Substitutions in an antibody Fv against a YHS domain-containing protein

The target, a YHS domain-containing protein from Armatimonadota: MQLADYTNDKGEIVCPVMGTIIKDKSKAVGTYDFEGKRYYFCCGGCPELFEADPAKYSDGKALEPETKTDEHDH

The starting Fv, numbered sequentially along each chain: VH: QVKLVESGGGVVQPGRSLRLSCEASGFTISNKTMHWVRQAPGKGLEWVAVIQGSNDNEYYADSVKGRFTISRDNSKNTVFMQMDSLRAEDTAVYYCHRLSLTREDAEDYWGQGTLVTVSS VL: DIQMTQSPSTLSASVGDRVTITCRASQFIYFFLAWYQQKPGKAPKLLIYKAINLASGVPSRFSGSGSETHFTLTISSLQPDDVATYYCQEQFRTPRTFGQGTKVEIK

Backbone model:
């Protein structure tokens, strides 16, 4: 069985939890294989969230929206 | 009932090695993230290492990187930590820790700890 | 590495008092913050996960608040069973970092 990297519609590697683009796979903080895809993560806490409920995050539709990319939403 | 039981602690001289074990019961460790956390006598908690679920990605605190190796044996339901080139500052109680966070709950399991003393 | 600074280091209060412990991160950590309780001779116990969520079996007098870099653990009415050391931990970076701890005592 071949594993494909999980990507957005533009073919970019994205963290399925935070939606952050990971430009360099070697700098990802962990990976997780689920349903034929390899998922890459942007942060140390993201793999554990994904591991606990892979189906929730695997299609990129359940991103953590309160924290996504808005560094001044505070 | 979930249990984590650490073993392998003891008294050793600086520069020597020890191997810690954490045997799990009540759940299987396969594809699950597991951590080691330590606490020097009278001091606070220090995170040491993780082995991640799925691909066994390993990460370490800077203080132990290159000297400690986390691993697992799924057939024994056991996580290990090989500790080489031990130093006095590695003296601590070592805990095995499982944390899993779902939308609705958190699973938080700790062992009782095993004491490692590094002294001449 | 992220630095986690807890305040105060030691807190002495009376039974029934409202107690507040703060934790500050040197970098933005979003909601990736946990609070642990540890009694002498025991392993730590999770109180709060994802900054604000009460862990199962933890009394409702405990609550967590905050986000980004400033977080608070509150005990609304201190009880004798709450005498312990409390730690925050950021869970955003690797390595993860604990605060130095806050020892809570009854006067």
């Amino acid at each position: 069985m071949q594993l494909a990297d999980y990507t957005n519609d533009k073919g970019e590697i994205v963290c399925p939890v935070m939606g952050t683009i990971i430009k360099d796979k070697s700098k990802a903080v962990g990976t997780y294989d689920f349903e034929g895809k390899r998922y890459y993560f942007c942060c140390g806490g993201c793999p554990e969230l994904f591991e606990a409920d892979p189906a929730k995050y695997s299609d990129g539709k359940a991103l953590e929206p309160e924290t996504k990319t808005d560094e001044h939403d505070h | 009932q979930v249990k984590l039981v650490e073993s392998g602690g003891g008294v050793v001289q600086p520069g020597r090695s020890l191997r810690l074990s954490c045997e799990a019961s009540g759940f299987t460790i396969s594809n699950k993230t597991m951590h080691w956390v330590r606490q020097a006598p009278g001091k606070g908690l220090e995170w040491v290492a993780v082995i991640q679920g799925s691909n066994d990605n390993e990460y370490y605190a800077d203080s132990v990187k290159g000297r400690f190796t986390i691993s697992r044996d799924n057939s024994k339901n056991t996580v290990f930590m090989q500790m080489d080139s031990l130093r006095a500052e590695d003296t601590a109680v070592y805990y095995c820790h499982r944390l899993s966070l779902t939308r609705e709950d958190a699973e938080d399991y700790w062992g009782q700890g095993t004491l490692v003393t590094v002294s001449s | 590495d992220i630095q986690m600074t807890q305040s105060p280091s030691t807190l002495s209060a009376s039974v029934g008092d409202r107690v507040t412990i703060t934790c500050r991160a040197s970098q933005f950590i979003y909601f990736f913050l946990a609070w642990y309780q540890q009694k002498p001779g025991k392993a730590p116990k999770l109180l709060i996960y994802k900054a604000i969520n009460l862990a199962s079996g933890v009394p409702s007098r405990f609550s967590g608040s905050g986000s980004e870099t400033h977080f608070t653990l509150t005990i609304s009415s201190l009880q004798p069973d709450d005498v312990a050391t409390y730690y925050c931990q950021e869970q955003f970076r690797t390595p993860r970092t604990f605060g130095q701890g806050t020892k809570v005592e009854i006067k």

All structures and binding outcomes here are computed predictions, and none has been measured in an assay.

1. Mutant heavy-chain G53I has sharply diminished predicted binding compared with the starting design. The glycine only grazes target T31, Y32 and E51, and with isoleucine the complex can no longer be modelled reliably. A branched side chain probably does not fit this part of CDR-H2.

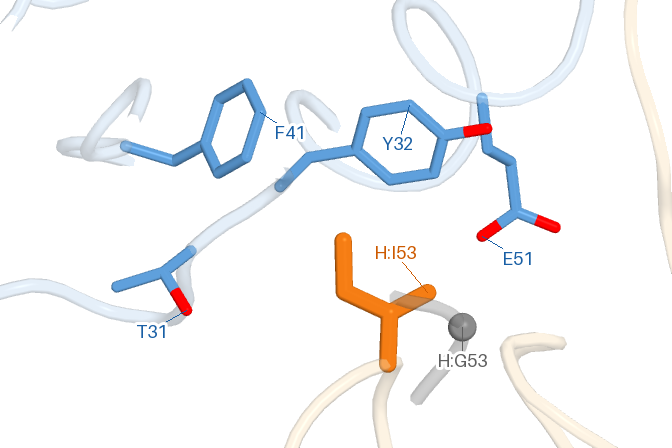
Heavy-chain G53I near target T31, Y32 and E51, with the old side chain gray, the new one orange and target residues blue. Dashes in these pictures mark polar contacts in a single prediction; the text follows the consensus of the predictions, so the two can differ.

2. Swapping in heavy-chain S54T and light-chain F32W gives a stronger predicted binder. Like serine, T54 rests against target Y32 and hydrogen bonds to the D33 backbone. In CDR-L1, the larger W32 ring keeps target M18, C43, G45 and L49 and also reaches C46, plausibly covering this largely nonpolar patch better. Heavy-chain N31 now meets target Y32, and heavy-chain N57 and Y59 gain bonds to the target backbone, while light-chain F31 leaves target L49. Credit cannot be divided, and both substitutions enter the running best.

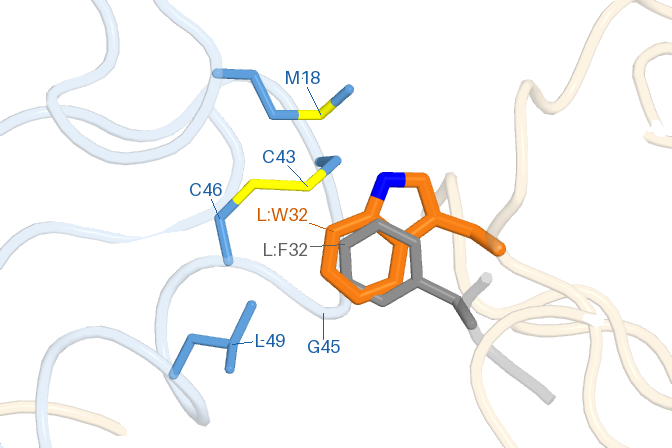
Light-chain F32W with target M18, C43, G45, C46 and L49.

3. The predicted effect of light-chain Y30F and R96K on binding is strongly negative. Without its hydroxyl, position 30 no longer sits steadily against target M18. K96 preserves the arginine's salt bridge to target E48 and its bond to the G44 backbone. The M18 contact is the visible loss, but either substitution could be responsible.

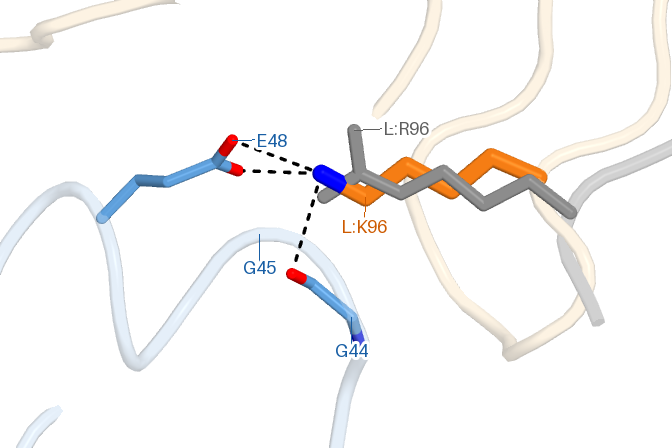
Light-chain R96K with target G44, G45 and E48.

4. Where heavy-chain T54D and R98N are made, predicted affinity falls steeply. No trustworthy binding mode emerges. Aspartate would put a negative charge beside target D33, and asparagine cannot reproduce the salt bridge from R98 in CDR-H3 to target E51. Both look unfavorable against an acidic surface.

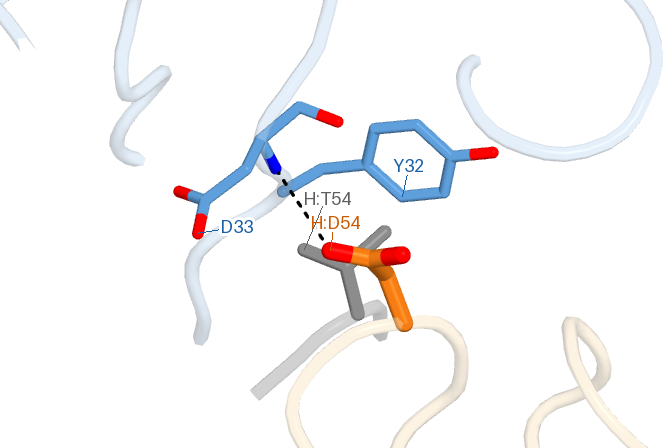
Heavy-chain T54D with target Y32 and D33.

5. In the event of heavy-chain T33H and L99D, affinity will probably decrease a great deal. T33 in CDR-H1 lies against target E48 and hydrogen bonds to E51, while L99 only skims E48. The mutant cannot be placed with confidence. Histidine may crowd the threonine's site, and aspartate may repel target E48.

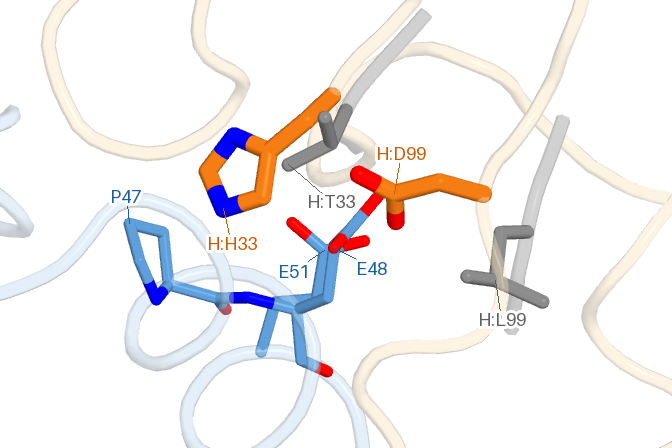
Heavy-chain T33H and L99D laid onto the earlier design's pose, with target P47, E48 and E51.

6. With heavy-chain Y59F and R103K, the binder is predicted to grip the target about the same. F59 still covers target V29 and G30 but loses the hydroxyl's bonds to the A28 and G30 backbone. K103 gives up the arginine's salt bridge to target E64 and its bonds to the A62 and L63 backbone, and light-chain F31 leaves target M18. These contacts appear dispensable, though the running best stays unchanged.

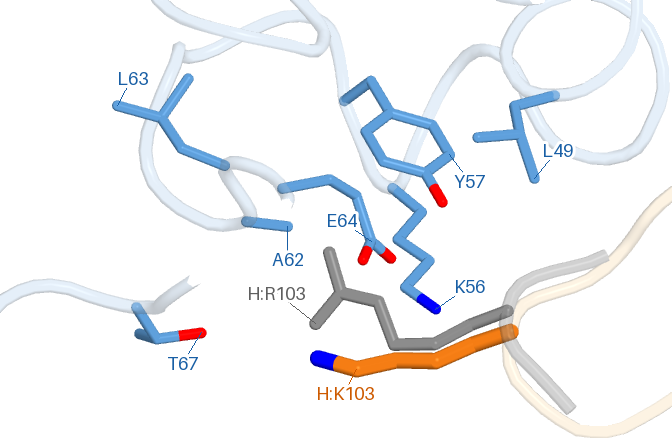
Heavy-chain R103K with target K56, A62, L63 and E64.

7. Mutant light-chain F92L shows diminished predicted binding. The backbone hydrogen bond from this CDR-L3 position to target G44 survives, but leucine loses the contact with C43. The broad aromatic ring seems better suited to lying against that cysteine.

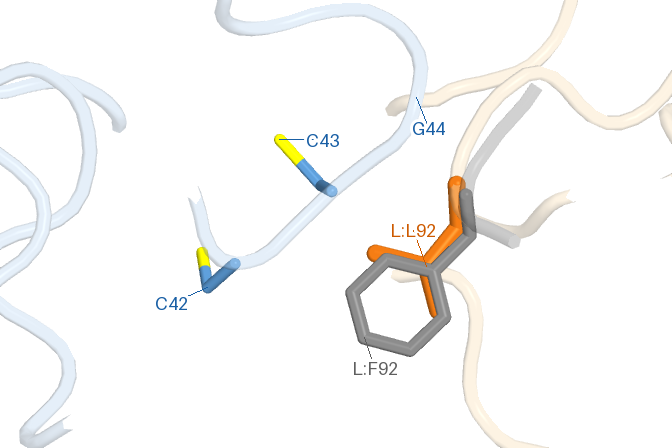
Light-chain F92L with target C42, C43 and G44.

8. Swapping in heavy-chain N57E and light-chain Y30M leaves a much weaker predicted binder. N57 lies over target G30 and hydrogen bonds to T31, and Y30 touches target M18, but the mutant has no dependable modelled position. Glutamate may be too long for that close approach, or methionine a poor substitute for tyrosine.

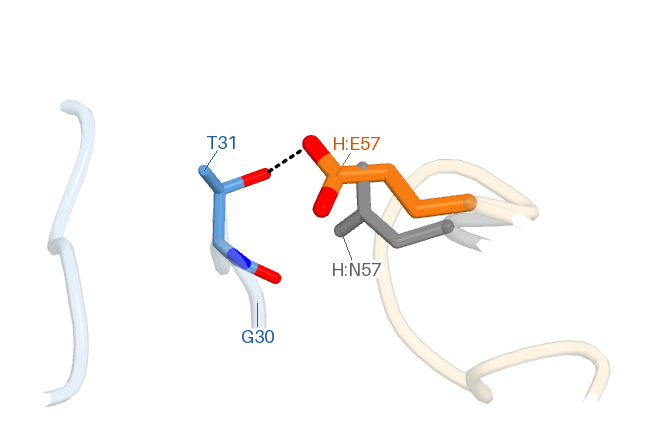
Heavy-chain N57E with target G30 and T31.

9. The computed effect of heavy-chain T33H and L99H is strongly negative. Again no credible complex forms, this time without an acid at 99. That casts suspicion on the shared T33H, which replaces a small hydroxyl side chain beside target E48 and E51, although position 99 changes in both mutants.

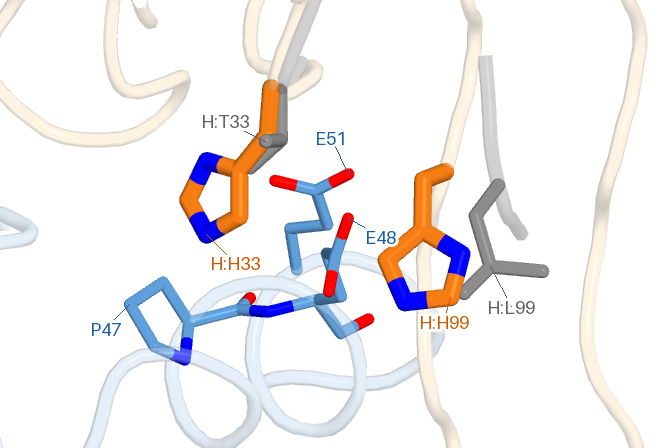
Heavy-chain T33H and L99H overlaid on the earlier design's pose, with target P47, E48 and E51.

10. Where heavy-chain G53S and N55Q are made, predicted affinity slips. S53 adds a bond to the target T31 backbone and contact with Y32. The longer Q55 keeps target T31 and D33 but misses R38, and heavy-chain Y59 loses its bond to target A28. The new contacts apparently do not make up for disturbing the loop's existing fit.

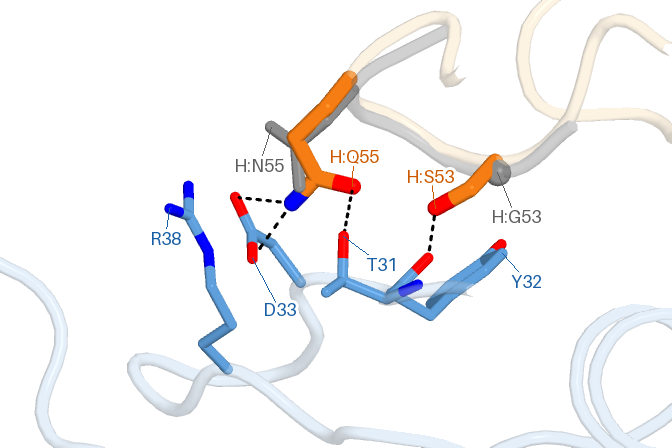
Heavy-chain N55Q and G53S with target T31, Y32, D33 and R38.

11. In the event of heavy-chain N31G, affinity is expected to decrease sharply. The asparagine leans on target Y32, which glycine hardly reaches. Heavy-chain N57 also loses target G30 and the T31 backbone, and heavy-chain Y59 loses target A28. This CDR-H1 side chain may therefore help seat the neighboring CDR-H2.

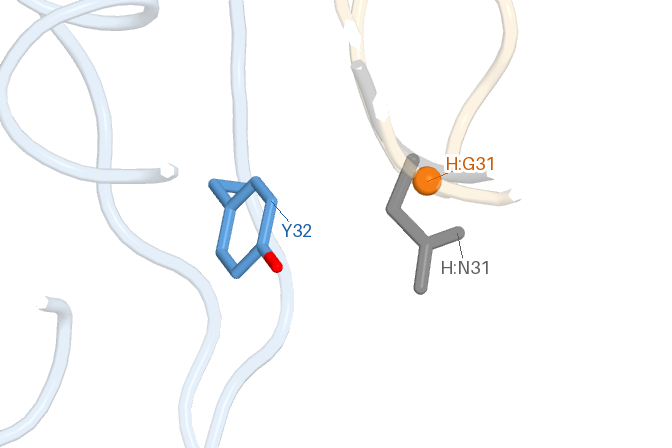
Heavy-chain N31G with target Y32.

12. With heavy-chain N31D and T54S, the binder is predicted to grip the target far worse. S54 keeps the threonine's contacts, but D31 leaves target Y32 and only brushes E51, another acid. Heavy-chain N55 loses target R38, and heavy-chain N57 loses target G30 and the T31 backbone. The resemblance to N31G suggests position 31 is the problem, without isolating it.

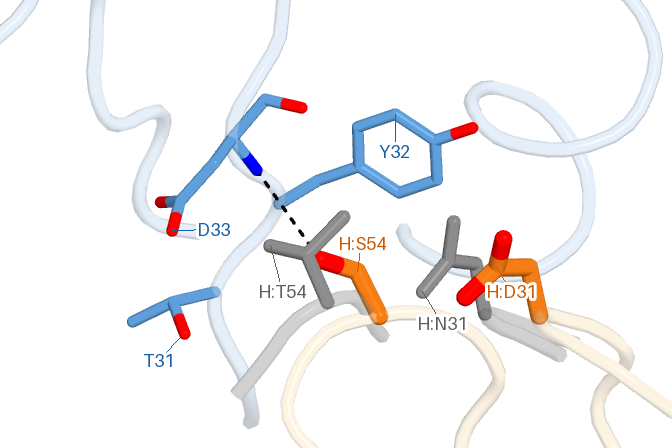
Heavy-chain T54S and N31D with target T31, Y32 and D33.

13. Mutant heavy-chain Y59W with L99F has greatly diminished predicted binding. W59 stays on target V29 and G30 without the tyrosine's hydrogen bonds, and F99 remains marginal to target E48. Heavy-chain N57 loses target G30, while light-chain F31 and K50 lose target M18 and E64, respectively. The Y59F mutant tolerated losing the same hydrogen bonds, so added bulk at either position is the likelier cause.

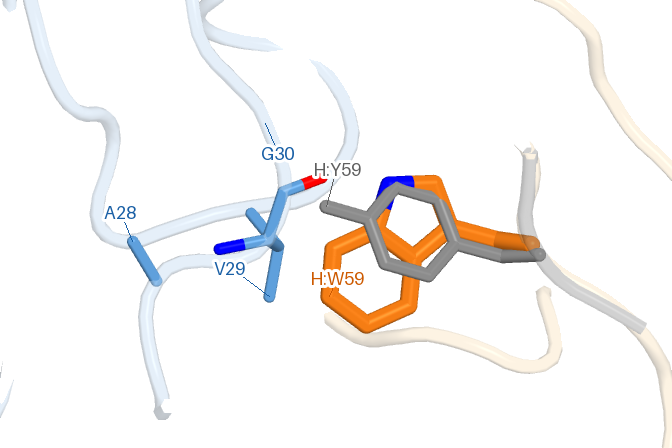
Heavy-chain Y59W with target A28, V29 and G30.

14. Swapping in light-chain R93E makes a weaker predicted binder. Arginine only grazes target C42 and G44, and glutamate only G44, so direct contacts explain little. Reversing the charge near an acidic target may be the cost.

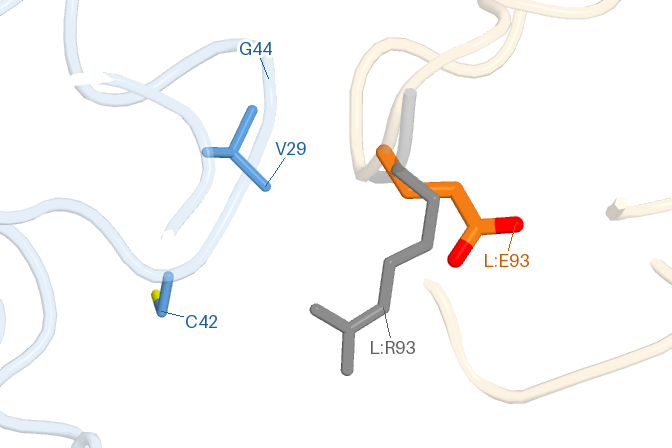
Light-chain R93E with target V29, C42 and G44.

15. The predicted effect of heavy-chain L101Y is positive. Leucine touches target L49, whereas tyrosine spans both E48 and L49. Wider coverage of this helix seems to outweigh heavy-chain R103 losing its links to target A62 and E64, which already looked dispensable. Y101 joins the running best.

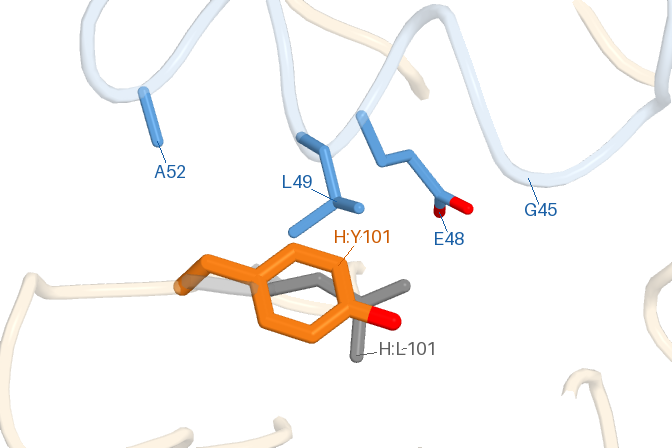
Heavy-chain L101Y with target G45, E48, L49 and A52.

16. Where heavy-chain N57D and light-chain F28S are made, predicted affinity climbs. Aspartate is about the size of asparagine and keeps the contact with target G30 and the bonds to the T31 side chain and backbone. Neither residue at light-chain 28 touches the target consistently. The contacts do not explain the gain, and both substitutions pass into the running best.

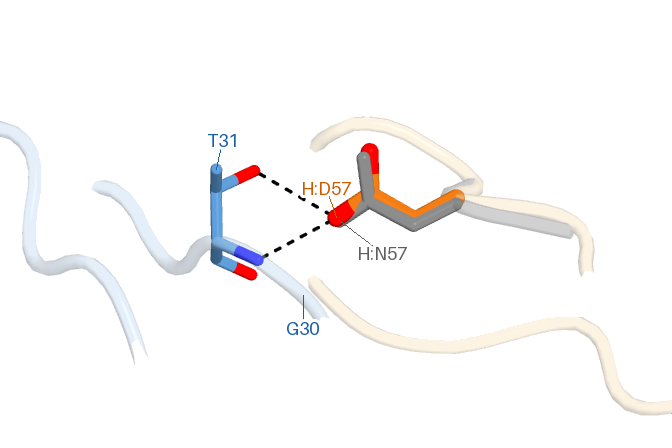
Heavy-chain N57D with target G30 and T31.

17. In the event of heavy-chain N55E and light-chain R96N, affinity will probably decrease steeply. E55 gains a salt bridge to target R38, but gives up the asparagine's hydrogen bonds and brings its charge close to D33. N96 loses the salt bridge to target E48 and the bond to G44. Heavy-chain L99, by now resting on target E48, loses that contact too. New contacts from heavy-chain T54 to target D33 and light-chain R93 to target C42 apparently cannot compensate.

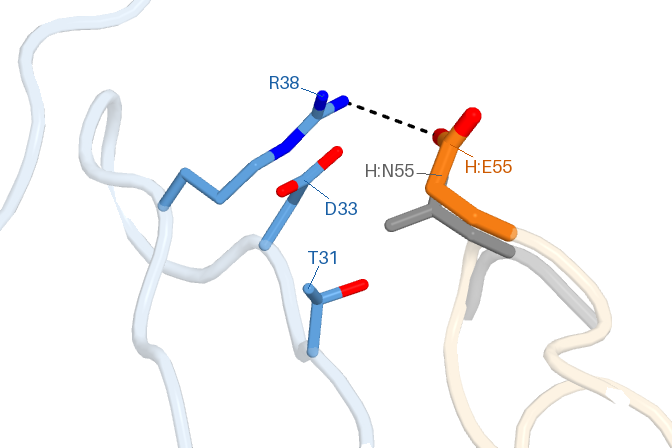
Heavy-chain N55E with target T31, D33 and R38.

18. With heavy-chain T54D alone, the binder is predicted to grip the target much worse. Aspartate still touches target Y32, but the bond to the D33 backbone gives way to like charges side by side. Heavy-chain N55 loses target R38, and heavy-chain L99 loses target E48. Repulsion from D33 is the likely reason, and may also have contributed in mutant 4.

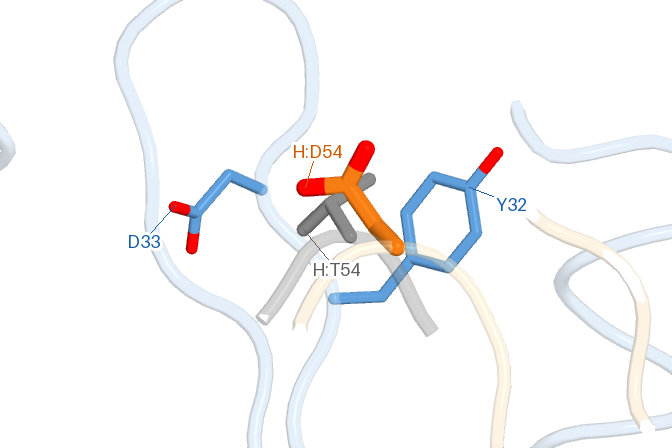
Heavy-chain T54D beside target Y32 and D33.

The best design overall is mutant 16, carrying heavy-chain S54T, N57D and L101Y and light-chain F28S and F32W. Its interface is modelled with confidence, and its predicted binding is far better than the starting design's.

Its sequence: VH: QVKLVESGGGVVQPGRSLRLSCEASGFTISNKTMHWVRQAPGKGLEWVAVIQGTNDDEYYADSVKGRFTISRDNSKNTVFMQMDSLRAEDTAVYYCHRLSYTREDAEDYWGQGTLVTVSS VL: DIQMTQSPSTLSASVGDRVTITCRASQSIYFWLAWYQQKPGKAPKLLIYKAINLASGVPSRFSGSGSETHFTLTISSLQPDDVATYYCQEQFRTPRTFGQGTKVEIK

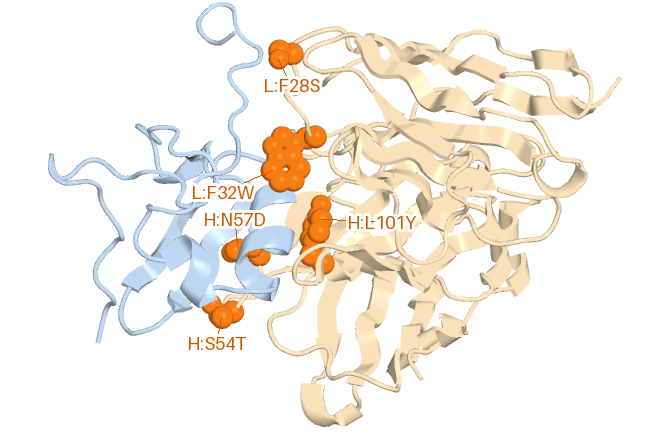
The whole final complex, with the target pale blue, the binder pale orange and the side chains that differ from the start as orange spheres.

Along the target strand from V29 to D33, the predictions favor compact residues: heavy-chain N31 against target Y32, glycine at heavy-chain 53, a small hydroxyl at 54, asparagine at 55 and a short hydrogen-bonding side chain at 57. Heavy-chain 59 appears content with tyrosine or phenylalanine.

Over target M18, C43 and the helix from G45 to L49, they favor aromatic rings: light-chain Y30, W32 and F92, and heavy-chain Y101. Target E48 and E51 are met by polar heavy-chain T33 and H35 and by arginines at light-chain 96 and heavy-chain 98. These look worth keeping, though none was changed alone.

The predictions argue against extra bulk at heavy-chain 53 and possibly 33 and 99, and against acids at heavy-chain 54, light-chain 93 and probably heavy-chain 31 and 55. Heavy-chain D57 shows that an acid can be accommodated where it preserves the fit and faces neutral target residues.